User: The target is a phosphotyrosine protein phosphatase I domain-containing protein from Paenibacillus.

Target sequence: MKQPKRIFFWCTHNRCRSQLAASYTSFYADRRVQVDSGGIDPRPVHTLTVQVLQEEHVPCHEESGKLLNMISFVDSDVIIILCDETREACPVIPFGLDYRVWPITDPLAANNPTILAVRQTRDEIKMYVRELLNEYGLLRTF

Starting nanobody, numbered sequentially along the chain: QVQLQESGGGLVQAGGSLRLSCAASGSTSGIDGMGWYRQAPGKQREFVAISQGILIVYAGSVKGRFTISRDNAKNTVYLQMNSLEPEDTAVYYCNVIKNLVRYWGQGTQVTVSA

A model of the two together, with the target as the first chain:
Amino acid sequence: MKQPKRIFFWCTHNRCRSQLAASYTSFYADRRVQVDSGGIDPRPVHTLTVQVLQEEHVPCHEESGKLLNMISFVDSDVIIILCDETREACPVIPFGLDYRVWPITDPLAANNPTILAVRQTRDEIKMYVRELLNEYGLLRTF
Amino acid sequence: QVQLQESGGGLVQAGGSLRLSCAASGSTSGIDGMGWYRQAPGKQREFVAISQGILIVYAGSVKGRFTISRDNAKNTVYLQMNSLEPEDTAVYYCNVIKNLVRYWGQGTQVTVSA
């Protein structure tokens, strides 16, 4: 199994789900792994996103959500789409790209998002990230 | 500079269809994304659809009813809007992404009557 050099995380706004995934990947992965993220409708990183990262002393990977960089996206060895098809419209991905969908509900979709919902989303994403990195043998050792 | 010309808005009865167009001209080198946002009275501007590179994304509220397409030779994006509902009433704005920067059209009014 070829070890990826670049991993890309996508969610619509690049303010919570993909920021959590990118942050934990940067935190856990072998430092040779490059991590990027982006969205179609970027917004500032949500304060709740930063707060749940701070609870575990994980630096936030980006200062703000970013427009999708198509060069970075298509050049990535692993592409992760954080999108819940039962609750939102997910992107149409063409044949030939190697991607995965993590079916994770957007905790910020509610009118009044709670830290509990964001914390639960963080914990779910953390499990997916550790599993992904373990699959490729990329978990950093202490 | 990129110049954007929108057309195709208007008044239509519920259940009807409209097709919006947006042509980009001027400095068009580096355009990789073309799409649509909309703004209803008293609401914030919201995402509708985008075609960026090989990726197509729709807002959940329009998926299955709206179809985005592009004619790259003309630097033009289209939005085919079917099964229109009164809730689709808004000013529709062309959005172009060039070198990771957004450009906006002036907007075209779409009004859907019951």
């Amino acid at each position: 199994m070829k070890q990826p050099k670049r991993i890309f995380f996508w969610c619509t706004h690049n303010r919570c789900r993909s920021q959590l995934a990118a942050s934990y990947t940067s935190f856990y992965a072998d430092r040779r792994v490059q991590v990027d993220s982006g969205g179609i409708d970027p917004r500032p990183v949500h304060t709740l996103t930063v707060q749940v990262l701070q609870e575990e002393h994980v630096p936030c990977h980006e200062e703000s959500g970013k427009l999708l960089n198509m060069i970075s996206f298509v050049d990535s060895d692993v592409i992760i789409i954080l999108c819940d098809e039962t609750r939102e419209a997910c992107p149409v991905i063409p044949f030939g790209l190697d991607y995965r969908v993590w079916p994770i509900t957007d905790p910020l979709a509610a009118n009044n998002p709670t830290i509990l919902a964001v914390r639960q989303t963080r914990d779910e994403i953390k499990m997916y990230v550790r599993e992904l990195l373990n699959e490729y043998g990329l978990l950093r050792t202490f | 500079q990129v110049q954007l010309q929108e057309s195709g808005g208007g008044l239509v009865q519920a259940g009807g269809s409209l097709r919006l167009s947006c042509a980009a001209s001027g400095s068009t080198s580096g355009i990789d994304g073309m799409g649509w946002y909309r703004q209803a009275p008293g609401k914030q501007r919201e995402f509708v659809a985008i075609s960026q590179g090989i990726l197509i994304v729709y807002a959940g509220s329009v998926k299955g009813r709206f179809t985005i397409s592009r004619d790259n030779a003309k630097n033009t994006v289209y939005l085919q809007m079917n099964s229109l509902e009164p809730e689709d009433t808004a000013v529709y704005y062309c959005n172009v992404i060039k070198n990771l920067v957004r450009y906006w059209g002036q907007g075209t009014q779409v009004t859907v009557s019951a």

Every structure and change in binding discussed here is a prediction, with no measurement behind it.

How does the binder fare with G53M, I54W and R102H?

Advisor: In the binder's CDR2, G53 grazes target M70 and I54 rests on target V74 and P94. In CDR3, R102 hydrogen-bonds to the target's I40 backbone, forms a salt bridge with D41 and lies against L67. The design ranks far lower, so the starting sequence remains the parent. No reliable pose emerges to show which substitution is responsible.

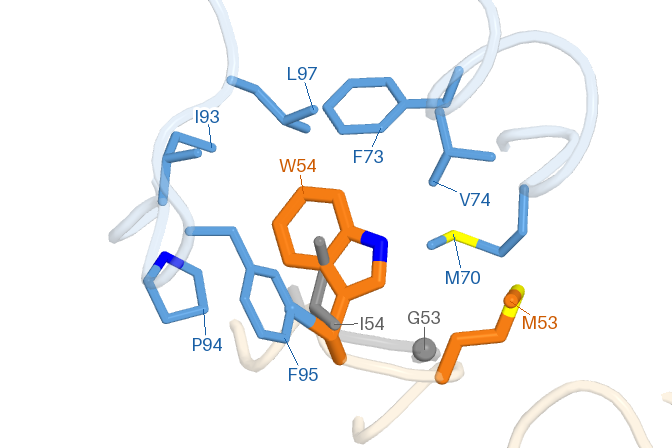
I54W and G53M near target M70, V74 and P94, with old side chains gray, new ones orange and target residues blue. Here and below, any dashes link polar atoms that lie close in one sampled model; the text goes by what most predictions agree on, which may be fewer bonds.

User: What about Q52Y, L55I and Y58K, all in CDR2?

Advisor: Q52 touches target L68 and M70 and hydrogen-bonds to the L68 backbone, L55 sits on target P91, and Y58 brushes target A89. This set is predicted to be helpful and becomes the parent. Y52 keeps the glutamine's contacts and adds target I40 and L67, although binder R102 leaves L67. I55 meets target F73, while K58 stays peripheral. Tyrosine plausibly suits this hydrophobic patch by offering both a broad ring and a hydrogen bond, but its effect is not isolated.

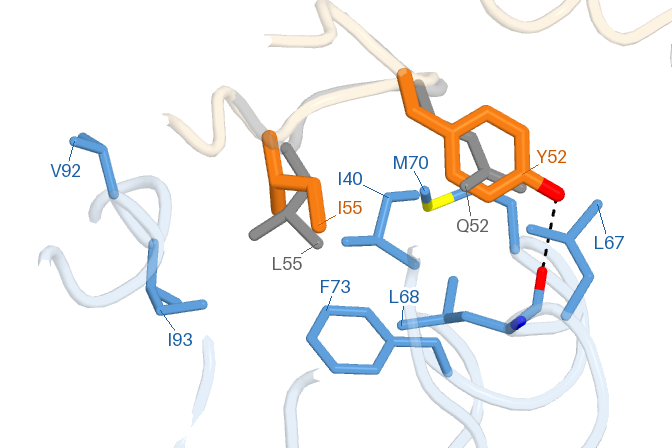
L55I and Q52Y with target I40, L67, L68, M70 and F73.

User: And I50L with R102Y?

Advisor: I50, in CDR2, leans on target I40, whose backbone bonds to binder R102. The pair is computed to be unfavorable. Both new residues preserve those contacts, but binder Y37 loses target D41, hydrogen bond included, and Y52 loses target I40. Binder F47 and V57 gain target A89, suggesting a shift that costs more than it returns.

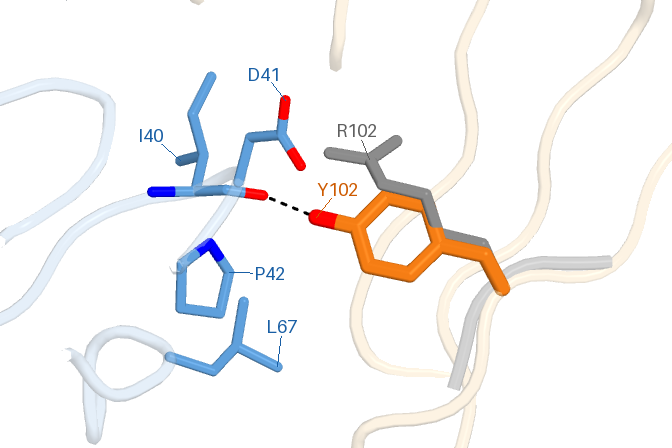
R102Y near target I40 and D41, with the parent laid onto the new pose.

User: What do G53P, I97M and R102Q do?

Advisor: G53 skims target M70, I97 in CDR3 contacts target L67, and R102 bonds to the target's I40 backbone. Together the substitutions are predicted to be very damaging, and the binder cannot be placed with confidence. Proline may strain the CDR2 loop, though either CDR3 change could also matter.

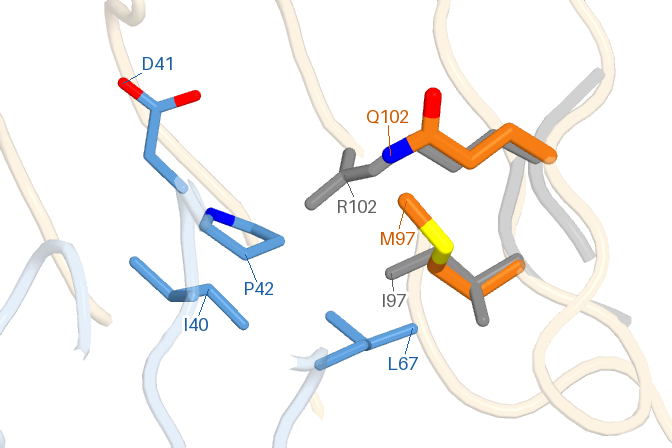
R102Q and I97M near target I40 and L67, with the variant laid onto the parent's pose.

User: How about I50L, Y52F and I55Y?

Advisor: I50 touches target I40, and I55 target F73. Y52 spans target I40, L67, L68 and M70 and bonds to the L68 backbone. The result ranks far below the parent, without a dependable pose. Phenylalanine lacks the hydrogen-bonding hydroxyl, and a ring at 55 may be too bulky.

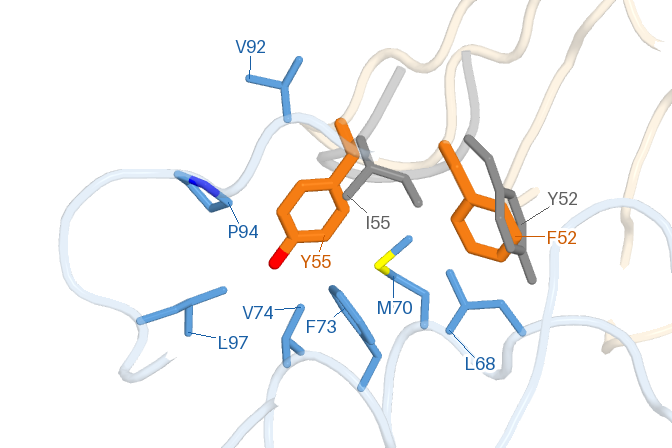
I55Y and Y52F beside target L68, M70 and F73.

User: Suppose the substitutions are Y52E, I55F and L100E.

Advisor: Y52 covers the patch around target L68, I55 meets target F73, and L100 in CDR3 lies on target L67. This combination is computed to be strongly unfavorable. Its contacts are uncertain, but carboxylates probably fit poorly against such a nonpolar surface.

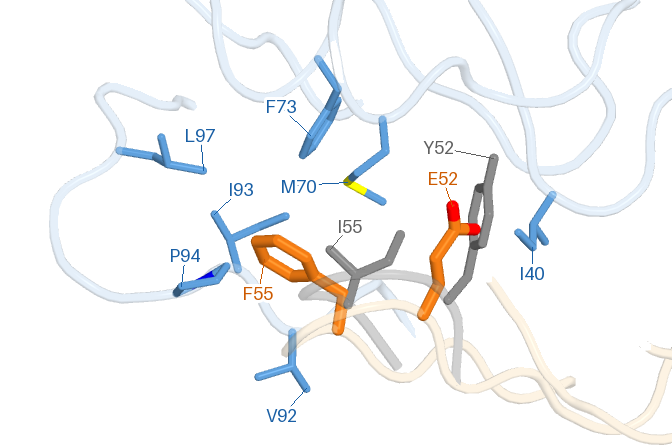
I55F and Y52E near target I40, M70 and F73, with the variant laid onto the parent's pose.

User: What happens with I50V, Y52W and L100M?

Advisor: I50 contacts target I40, L100 contacts target L67, and Y52 reaches both. The design is predicted to be very harmful and has no well-defined placement. Tryptophan may be unable to reproduce the tyrosine's fit and hydrogen bond, though the other substitutions cloud that reading.

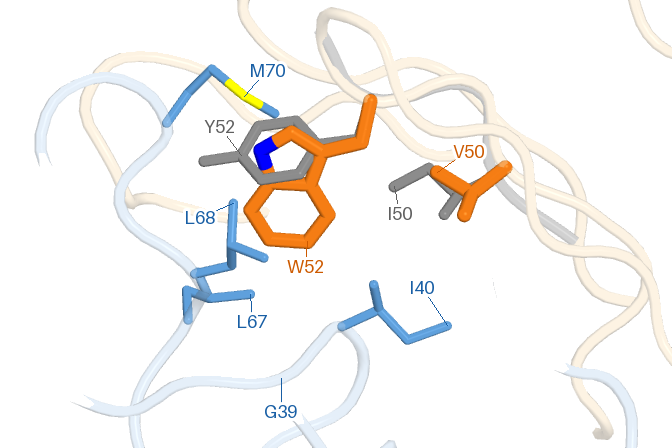
Y52W and I50V with target I40, L67, L68 and M70.

User: And I50A, I56M and L100W?

Advisor: I50 and L100 rest on target I40 and L67 respectively, while I56 in CDR2 shares a backbone-to-backbone hydrogen bond with target V92. This design ranks lower. A50 still reaches I40, and M56 keeps the bond, which needs no particular side chain. W100 lies on target N69 instead, and binder I54 loses target V74, so poorer hydrophobic packing may be the cost.

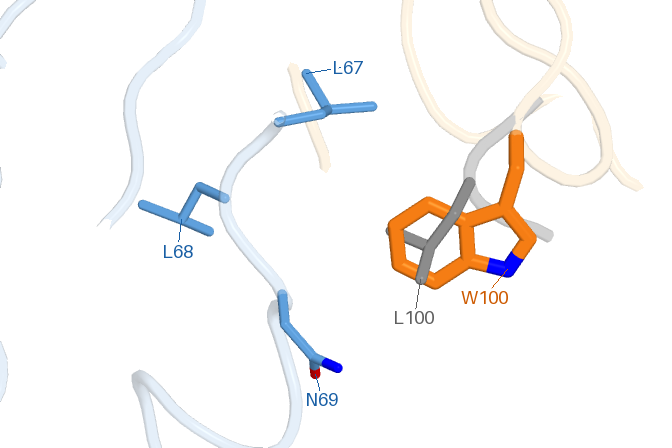
L100W beside target L67, L68 and N69.

User: What about K58Y with A59G?

Advisor: K58 only brushes target A89, and its CDR2 neighbor A59 has no consistent target contact. The pair is predicted to be advantageous and is carried forward as the parent. The restored Y58 and the new G59 both merely graze A89, so the contacts do not explain the gain.

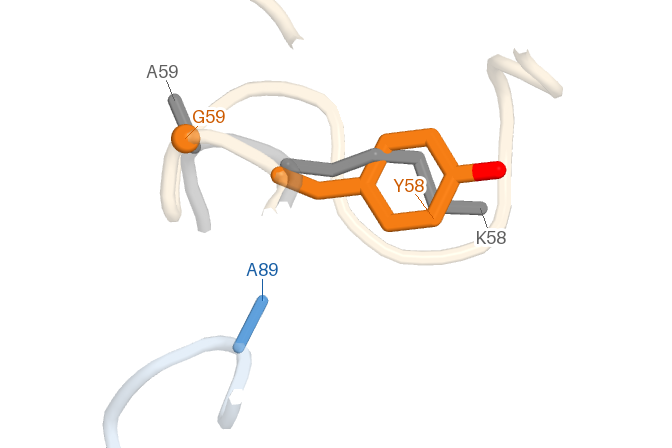
K58Y and A59G next to target A89.

User: How do I54A and I55T fare?

Advisor: I54 sits against target V74 and P94, and I55 against target F73. Replacing both is computed to be highly unfavorable, leaving no trustworthy pose. Alanine is small and threonine polar, so they probably cover this hydrophobic surface poorly.

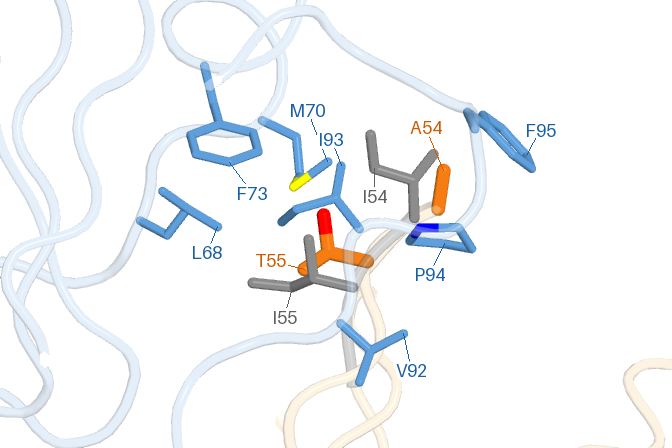
I55T and I54A near target F73, I93 and P94.

User: What comes of Y58H, L100F and R102L?

Advisor: Y58 skims target A89, L100 touches target L67, and R102 bonds to the target's I40 backbone. The design ranks much lower, and its placement is unresolved. A leucine side chain cannot donate the arginine's hydrogen bond, which is one possible cause.

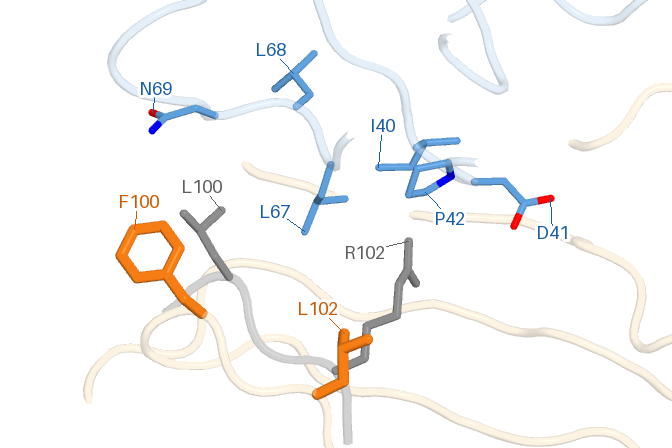
L100F and R102L near target I40 and L67, with the variant laid onto the parent's pose.

User: And I50Q, I55L and L100N?

Advisor: The old residues contact target I40, F73 and L67 respectively. This set is computed to be favorable and becomes the parent. Q50 still lies on I40, while N100 only skims target L67, L68 and N69. The restored L55 nestles among target L68, M70, F73 and I93, and binder I54 gains F73 too. Leucine's branching may fit better here now that Y52 is present, although all three substitutions share the credit.

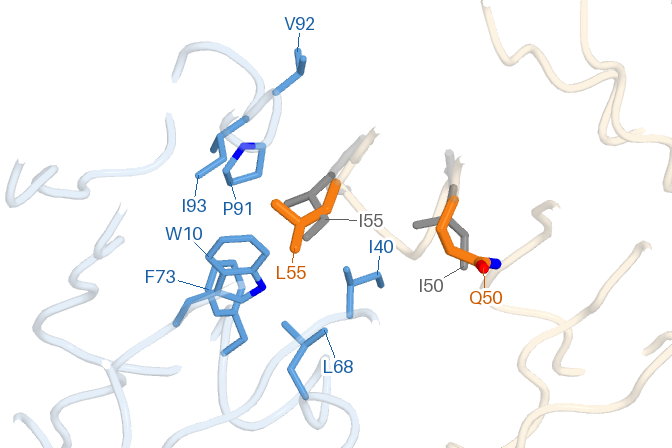
I55L and I50Q with target I40, L68, F73 and I93.

User: What about Y52V, G53S and Y58W?

Advisor: Y52 covers target I40, L67, L68 and M70, while G53 and Y58 lightly touch target M70 and A89. The change is predicted to be severely damaging. V52 loses the hydrogen bond to L68 and hardly reaches I40 and M70. S53 presses on M70, and W58 stays marginal. Binder I54 loses target F73 and V74, and L55 loses target L68, suggesting that CDR2 sits less snugly.

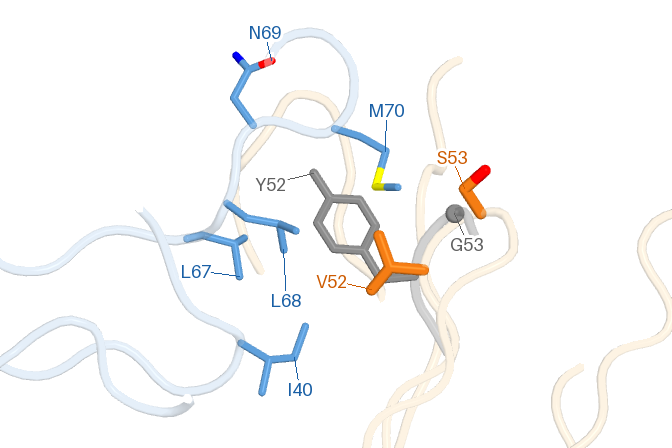
Y52V and G53S beside target I40, L68 and M70.

User: How does a design with Y52W, L55I and R102P compare?

Advisor: Y52 and R102 bond to the target backbone at L68 and I40, and L55 contacts target L68, M70, F73 and I93. It ranks far lower, with no credible pose. Proline cannot supply the arginine's hydrogen bond, and both CDR2 substitutions may disturb the packing.

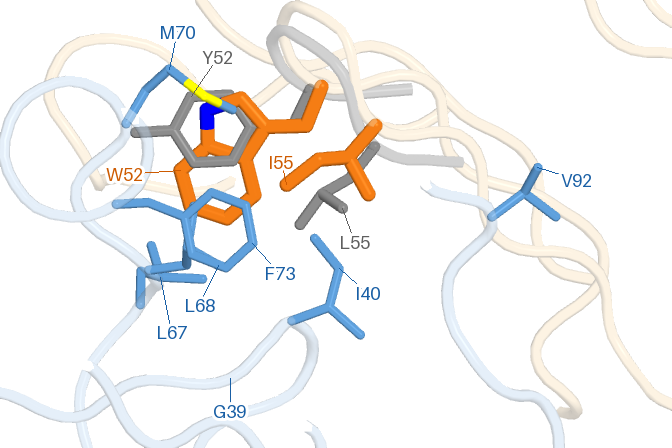
L55I and Y52W near target I40, L68, M70 and F73.

User: What do G53D, Y58R and R102Q give?

Advisor: G53 and Y58 graze target M70 and A89, and R102 holds the target's I40 backbone. These substitutions are predicted to be very harmful. D53 lies against M70, R58 remains peripheral, and Q102 makes no lasting contact. Binder Y52 loses target L67, and I54 loses target F73 and V74. Glutamine is probably too short to replace arginine, and a side chain at 53 may displace the loop.

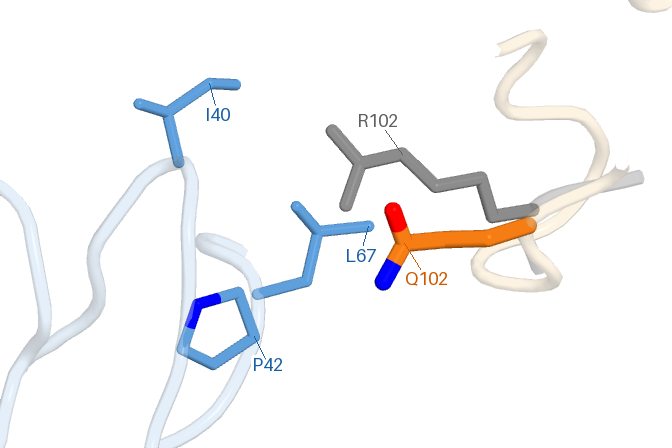
R102Q with target I40, P42 and L67.

User: And G53H with Y58V?

Advisor: G53 has only glancing contact with target M70, as does Y58 with target A89. The pair is computed to be unfavorable. V58 still brushes A89, but H53 settles on M70 while binder I54 loses target F73 and V74. Designs with serine or aspartate at 53 show the same trade, hinting that glycine lets its neighbor sit closer.

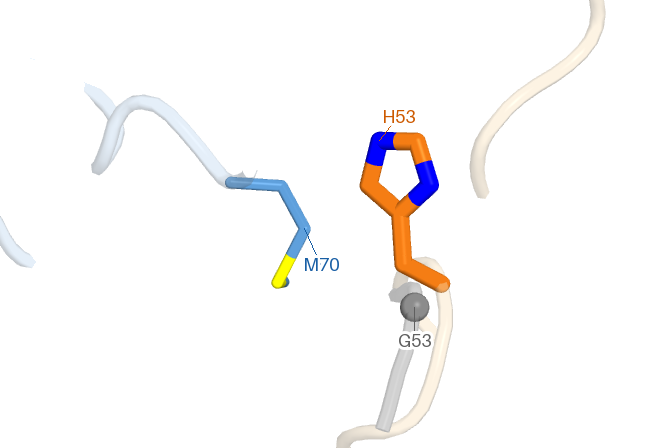
G53H beside target M70.

User: What happens with I54V, I56V and Y58V?

Advisor: I54 rests on target F73, V74 and P94, I56 bonds to the target's V92 backbone, and Y58 skims target A89. The set is predicted to be tolerated, ranking about level with the parent, which is retained. The valines keep all these contacts, so a slightly smaller branched side chain seems sufficient at 54 and 56. Y58V appears harmless here, which points toward G53H as the previous design's problem.

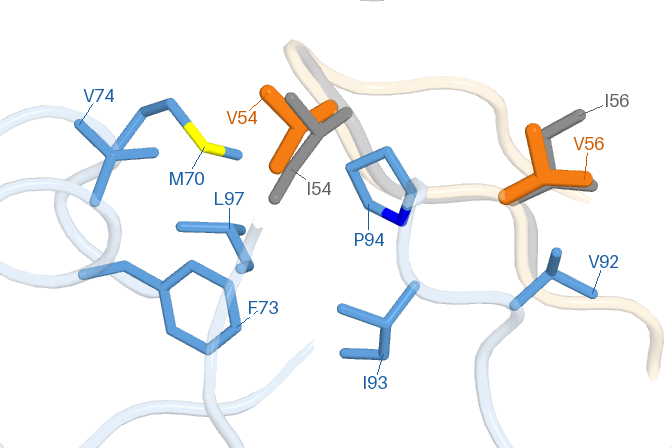
I54V and I56V with target F73, V74, V92 and P94.

User: How about Y52V with Y58F?

Advisor: Y52 spans target I40, L67, L68 and M70 and bonds to the L68 backbone, while Y58 grazes target A89. This design ranks lower. F58 behaves much as before, but V52 keeps only M70. Binder I54 loses target F73 and V74, and L55 trades target L68 for P91. Losing the ring and hydroxyl at 52 is the likelier cause.

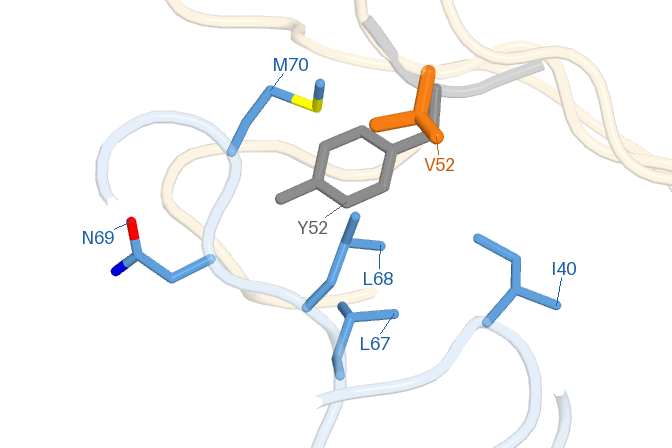
Y52V near target I40, L67, L68 and M70.

User: Which design is best overall?

Advisor: The current parent, which ranks far higher than the start and has a confidently predicted interface. It carries I50Q, Q52Y, A59G and L100N, with L55 and Y58 back to their starting identities.

Final sequence: QVQLQESGGGLVQAGGSLRLSCAASGSTSGIDGMGWYRQAPGKQREFVAQSYGILIVYGGSVKGRFTISRDNAKNTVYLQMNSLEPEDTAVYYCNVIKNNVRYWGQGTQVTVSA

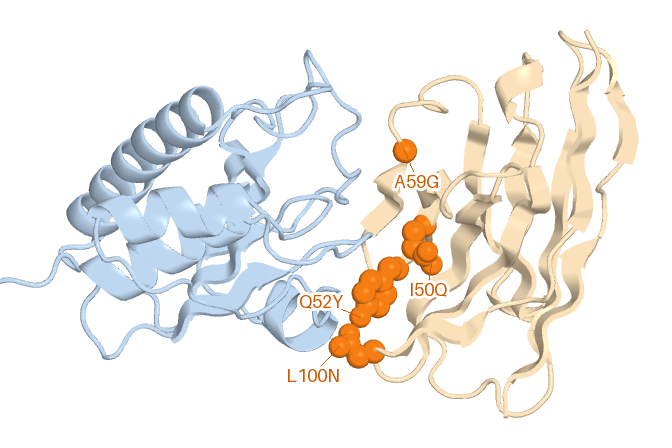
The final complex, with the target pale blue, the binder pale orange and side chains that differ from the start as orange spheres.

User: What does this target want from a binder?

Advisor: The predictions favor a largely hydrophobic CDR2 anchored by hydrogen bonds to the target backbone. Tyrosine at binder position 52 supplies both packing and a bond around target L68. Isoleucine or valine at 54 and leucine at 55 cover the surface around target F73. The backbone at 56 pairs with target V92, and V57 meets target W10, I40 and P91. In CDR3, I97 covers target L67, and arginine at 102 reaches the target's I40 backbone. Framework Y37 and F47 engage the target around I40 and D41, and K63 touches target A89, though these and V57 are never varied.

Binder positions 50 and 100 can accept neutral polar residues, and 58 appears permissive. The predictions argue against replacing Y52, G53 or R102, putting a ring at 55, or shrinking 54 and 55 together, with the caution that each lesson comes from substitutions made in combination.